Rounds of Mutation on a Minibinder Helix Pair Facing a Glutathione-Dependent Peroxiredoxin

The target is a glutathione-dependent peroxiredoxin from Pseudomonadota, possibly a single domain of the full protein.

Target sequence: MKDQVPNVNFIYRIDGENIKKTTNDIFLNKKIVVFALPGAFTPTCSDYHLPSYEDNYDKIQKYGVDDIFCLSVNDSFVQNVWKKNSNVKKVNFIPDGNADFTKEMNMLTDRSETGMGMRSFRYSMYVDNKKIIKIFKDENSKFDVSDAGTMINFLKSLND

Starting binder sequence: SEMERKIKALADTVNDAVERADRLGLHGQFRDAFREFFRQIDDLKEADFDAGDDEELRREARRMRRRIDRHLRRVVRDLDRAERRYNRRHGRHR

The structures and the outcomes described here were all computed, not measured: each verdict reflects how favorably a structure prediction model judged the interface of that variant.

The first round combined two mutations in the binder, Asp16Tyr on its first helix and Phe49Ile on its second. The double variant's grip on the target was predicted to be much looser than the starting design's, so neither mutation was kept. In the reference, the binder's Phe49 lay against the target's Asn153, Lys156 and Ser157, while Asp16 made only marginal contact with the target's Lys142. Ile49 kept Asn153 alone, and Tyr16 found no lasting partner. The smaller side chain at 49 may have covered too little of the target, but the two changes were not separated.

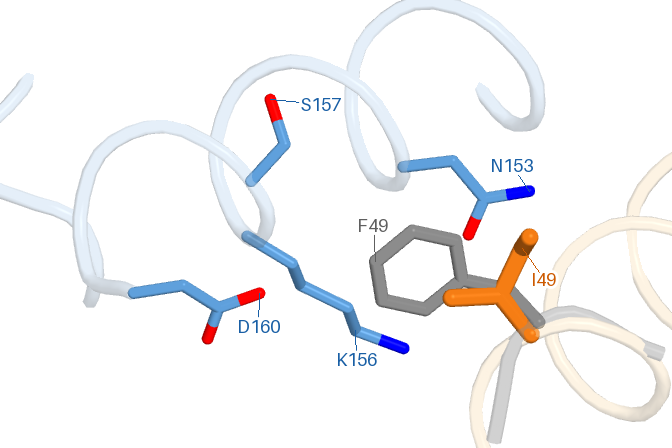
Close-up of Phe49Ile, with the old side chain in gray, the new one in orange, and the target's Asn153, Lys156, Ser157 and Asp160 in blue. Here and below, any dashes link polar atoms that lie close in one sampled model; the text follows the consensus of the predictions, so the two can differ.

The second round returned to position 49 with a single mutation, Phe49Tyr. Against the reference, it was predicted to leave a better binder, and it was carried forward. Tyr49 still lay against the target's Asn153 and Lys156, and it added hydrogen bonds to the backbone of Ser157 and to Asp160. The likely reason is that tyrosine keeps the aromatic ring of phenylalanine while its hydroxyl group gives polar neighbors something to bond with.

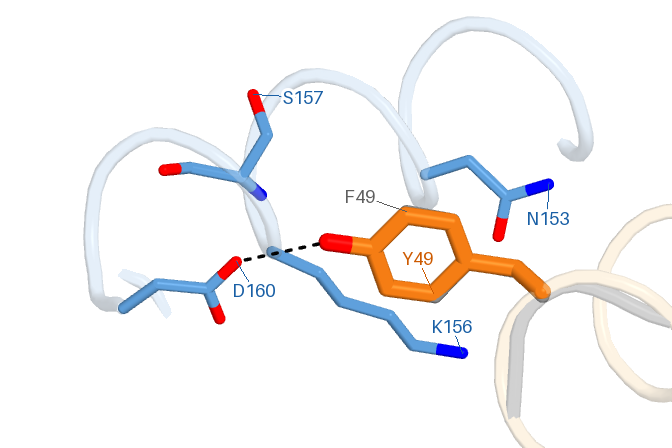
Close-up of Phe49Tyr beside the target's Asn153, Lys156, Ser157 and Asp160.

Next came Phe38His and Lys45Arg, both on the binder's second helix. The pair was thought to leave the binder far less able to bind the target, and the reference stood. Before the change, Phe38 packed against the target's Tyr48 and Phe143. Lys45 was the busiest residue in the interface: its side chain formed a salt bridge with the target's Asp147 and hydrogen bonds to Thr150 and to the backbone of Asp144, while its own backbone bonded to Asn153. The model could not place either new side chain with confidence, so the contacts do not show which mutation did the harm, or how.

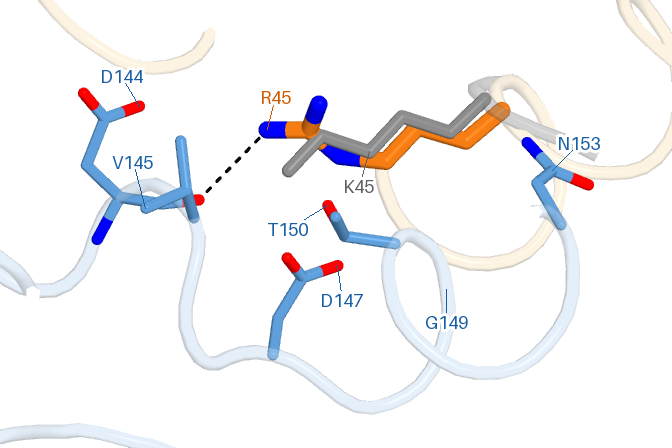
Close-up of Lys45Arg, with the target's Asp144, Val145, Asp147, Gly149, Thr150 and Asn153.

Another round paired Asp16Phe on the first helix with Phe38Asn on the second. Following these mutations, binding to the target was predicted to be greatly reduced, and both were dropped. Asp16 had formed a salt bridge with the target's Lys142, which Phe16 could not replace. Asn38 stayed against the target's Tyr48 and bonded to its backbone, but lost Phe143. Exchanging a charged partner and an aromatic one for poorer matches may explain the result, though their shares cannot be divided.

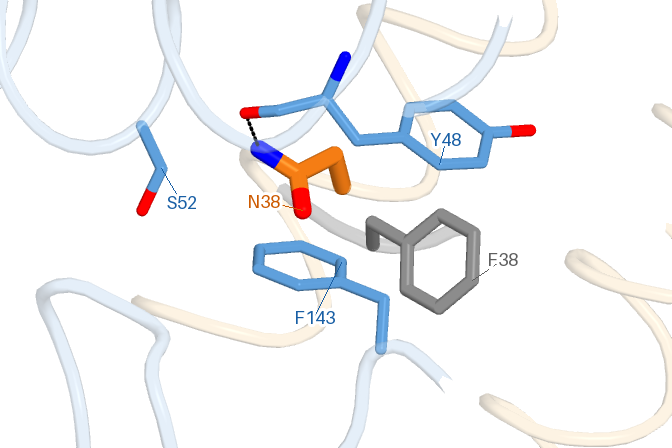
Close-up of Phe38Asn, with the target's Tyr48, Ser52 and Phe143.

The following round changed two more positions on the second helix, Phe34Val and Asp42Tyr. The double variant's grip on the target was predicted to be looser than before, and the reference was retained. Val34 still touched the target's Tyr48, as Phe34 had. Asp42 had bonded to the target's Ser52 and to the backbone of Gly149, despite lying near the like-charged Asp147. Tyr42 turned to Asn56 instead, keeping contact with Gly149 but not those two hydrogen bonds. Their loss may have mattered, but the smaller side chain at 34 could also have contributed.

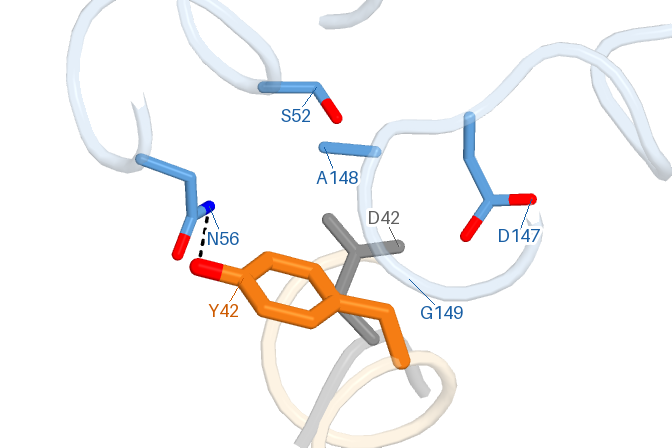
Close-up of Asp42Tyr, with the target's Ser52, Asn56, Asp147, Ala148 and Gly149.

On the first helix, the next mutation was Asn15His. Against the reference, it was predicted to leave a poorer binder, and it was not adopted. Asn15 had rested on the target's Lys142 and Phe143 and bonded to the backbone of Phe143. His15 kept only the contact with Lys142, and the binder's Lys8 no longer lay against the target's Asp144. The missing hydrogen bond is a plausible cause.

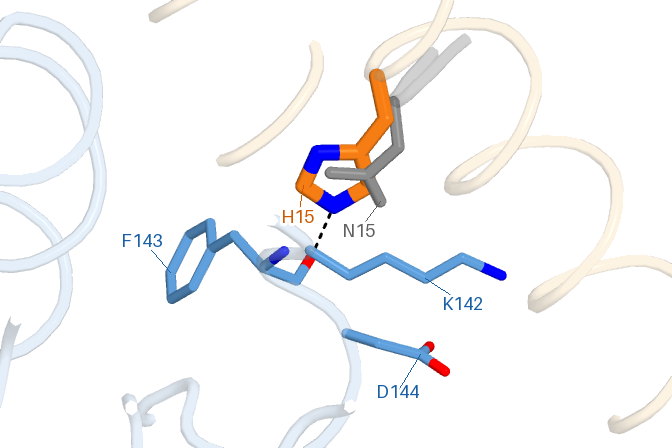
Close-up of Asn15His, with the target's Lys142, Phe143 and Asp144.

Arg31Phe was tried next, on the second helix. This variant was thought to be less able to bind the target, so Arg31 stayed. Both side chains packed against the target's Asp47, and no other contact changed. The probable difference is charge: arginine is positive and suits an acidic neighbor, whereas phenylalanine offers it no such attraction.

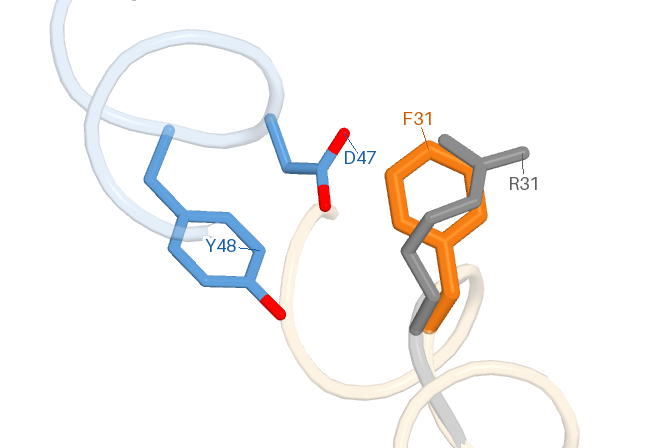
Close-up of Arg31Phe, with the target's Asp47 and Tyr48.

A round at position 46, also on the second helix, tested Glu46Val. Following this mutation, binding to the target was predicted to be enhanced, and Val46 joined the reference. Glu46 had formed salt bridges with the target's Lys59 and Lys156 while lying against Ile152. Val46 gave up both charged contacts and kept Ile152. A nonpolar side chain probably suits that nonpolar neighbor better, enough in the model to outweigh the lost salt bridges.

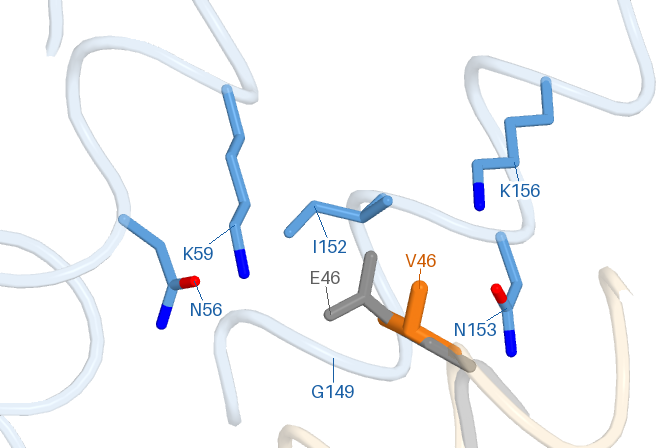
Close-up of Glu46Val, with the target's Asn56, Lys59, Gly149, Ile152, Asn153 and Lys156.

Position 38 then came up alone, as Phe38Ile. The variant's grip on the target was predicted to be looser than before, and Phe38 was kept. Ile38 held on to the target's Tyr48 and reached Ser52, but lost Phe143. Nearby, the binder's Asn15 also gave up its bond to the backbone of Phe143 and bonded to Thr44 instead. An aliphatic side chain, though greasy, cannot offer the ring-to-ring contact available to phenylalanine, which may be why it fell short.

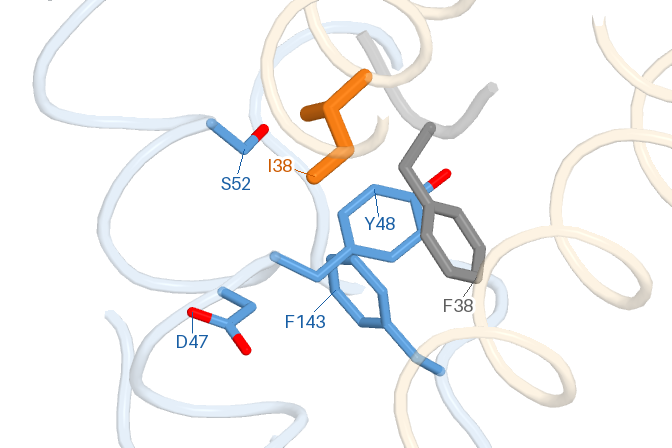
Close-up of Phe38Ile, with the target's Asp47, Tyr48, Ser52 and Phe143.

Ala11Gly on the first helix and Asp42Ser on the second were introduced together. Against the reference, they were predicted to leave a better binder, and both were carried forward. Ala11 had scarcely met the target, and Gly11 did not meet it steadily at all. Ser42 lost the bond to the target's Ser52 but kept the one to the backbone of Gly149, and it bonded to Asp147, which Asp42 had faced as a like charge. The binder's Arg35 also gained a salt bridge with the target's Asp47. Relief of the repulsion at 42 is an attractive explanation, but the round does not isolate it from Ala11Gly.

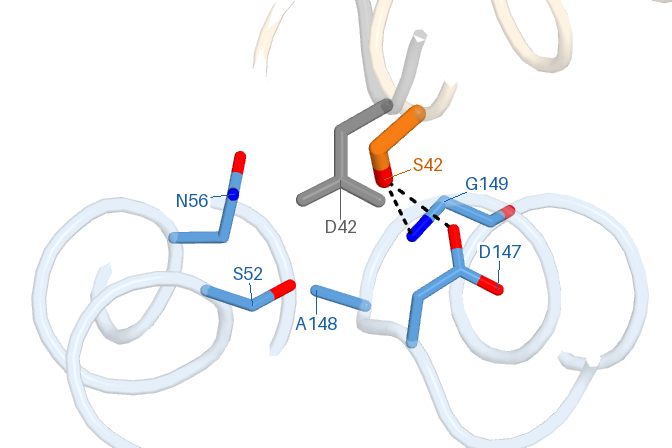
Close-up of Asp42Ser, with the target's Ser52, Asn56, Asp147, Ala148 and Gly149.

Asp12Glu, on the first helix, followed. The variant was thought to be about as able to bind the target as the reference, which was left unchanged. Asp12 had sat near the like-charged Asp144 of the target, and Glu12 made no steady contact. At the same time, the binder's Arg35 lost its salt bridge with the target's Asp47. The contacts do not settle why these shifts came to so little.

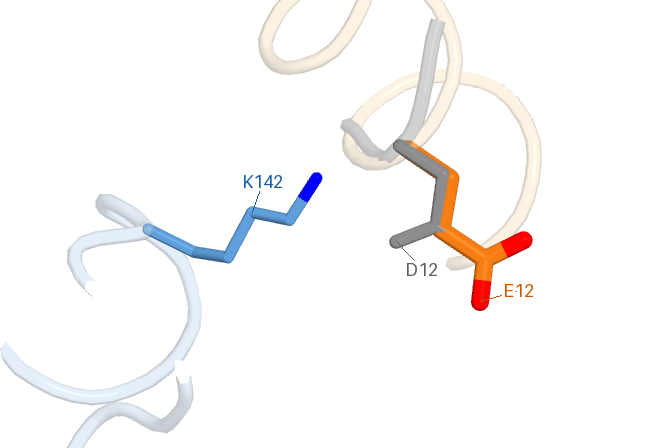
Close-up of Asp12Glu, with the target's Lys142.

The next round joined Asn15Tyr on the first helix to Lys45Gln on the second. Following these mutations, binding to the target was predicted to be greatly reduced, and neither was kept. Tyr15 still touched the target's Lys142 but bonded to the backbone of Ser141 rather than Phe143. Gln45 kept the bond to Thr150, and its backbone kept Asn153, but the salt bridge with Asp147 and the bond to the backbone of Asp144 were gone. Glutamine carries no charge to pair with Asp147, a likely part of the loss, though Tyr15 may share the blame.

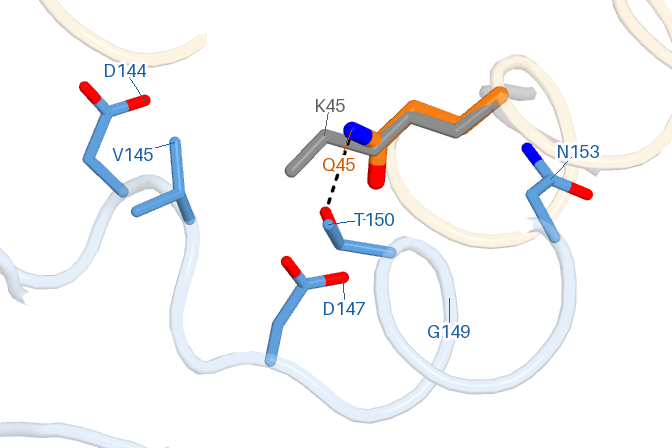
Close-up of Lys45Gln, with the target's Asp144, Val145, Asp147, Gly149, Thr150 and Asn153.

Val18Ala trimmed a side chain on the first helix. The variant's grip on the target was predicted to be about as tight as before, and the reference kept Val18. Val18 had packed against the target's Tyr48, which Ala18 only grazed. The binder's His27 meanwhile exchanged a hydrogen bond to Tyr48 for one to Asp47. It may be that Val18's small contact contributed little.

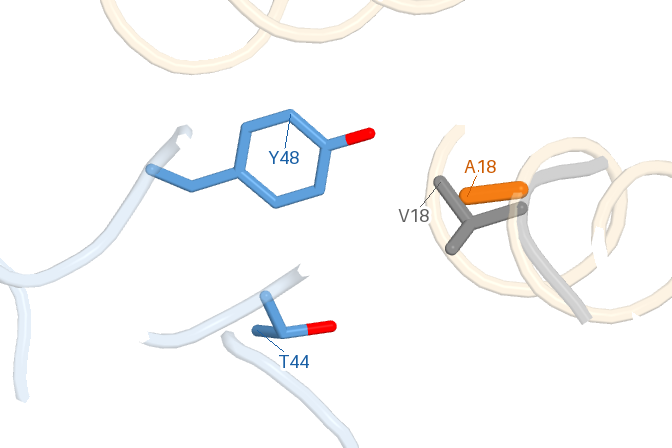
Close-up of Val18Ala, with the target's Thr44 and Tyr48.

Lys45Tyr tested position 45 by itself. Against the reference, it was predicted to leave a far poorer binder, and it was rejected. Tyr45 lay against the target's Thr150 and Asn153, and its backbone still bonded to Asn153, but every polar contact made by the lysine side chain disappeared, including the salt bridge with Asp147. The loss of positive charge beside acidic residues is the likeliest reason.

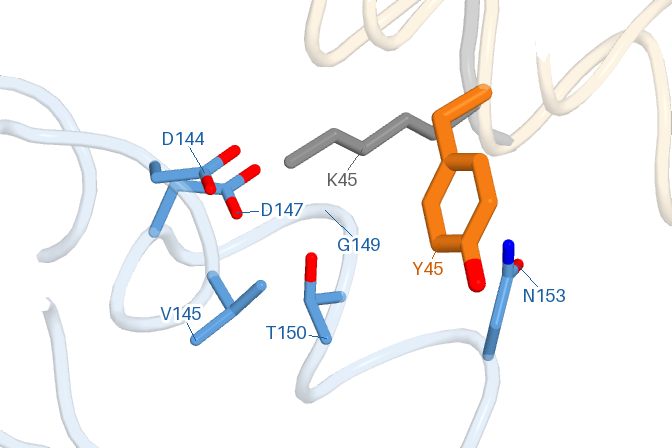
Close-up of Lys45Tyr, with the target's Asp144, Val145, Asp147, Gly149, Thr150 and Asn153.

Asn15Val brought a nonpolar side chain to position 15. The variant was thought to be far less able to bind the target, and Asn15 remained. Val15 packed against the target's Phe143 but lost Lys142 and the hydrogen bond to the backbone of Phe143. Elsewhere, the binder's Arg31 and Phe34 lost their contacts with Asp47 and Tyr48. Valine's side chain cannot form hydrogen bonds, which probably accounts for part of the drop.

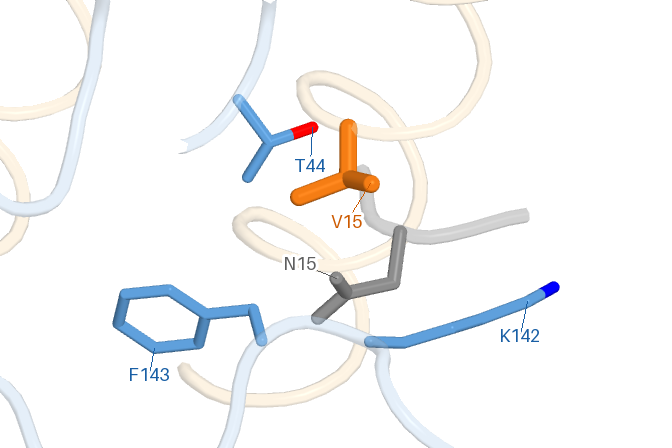
Close-up of Asn15Val, with the target's Thr44, Lys142 and Phe143.

The best design overall was therefore the one that carried Phe49Tyr, Glu46Val, Ala11Gly and Asp42Ser, predicted to bind far better than the starting design.

Final binder sequence: SEMERKIKALGDTVNDAVERADRLGLHGQFRDAFREFFRQISDLKVADYDAGDDEELRREARRMRRRIDRHLRRVVRDLDRAERRYNRRHGRHR

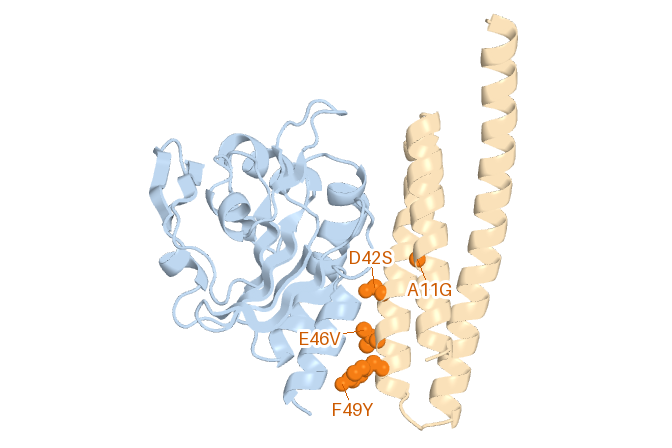
The whole final complex, with the target in pale blue, the binder in pale orange, and the side chains that differ from the start shown as orange spheres.

Taken together, the predictions favor a binder whose second helix carries most of the interface, with support from the first. At position 45 they favor lysine, whose positive charge meets the target's Asp147; losing that charge in Lys45Tyr was very costly, and glutamine and arginine fared badly too, though each came with a second mutation. At 38 they favor phenylalanine, set against the target's Tyr48 and Phe143: isoleucine alone was worse, and histidine and asparagine appeared only in poor pairs. At 49 they favor tyrosine, aromatic and able to hydrogen bond near the target's Asp160. At 46 a small nonpolar residue suits Ile152, and at 31 a positive one suits Asp47.

On the first helix, asparagine at 15 is favored for its bond to the backbone of Phe143; histidine and valine each lost that bond and did worse. Positions 12 and 18 tolerated the modest changes tried. Serine at 42 looks promising beside Asp147, but its benefit was never separated from that of Ala11Gly. Aromatic residues at 16 appeared only in poor pairs, so their own effect is unknown. The main things to avoid, on these predictions, are removing the positive charge near Asp147 or Asp47, replacing Phe38, and giving up the hydrogen bond made by Asn15.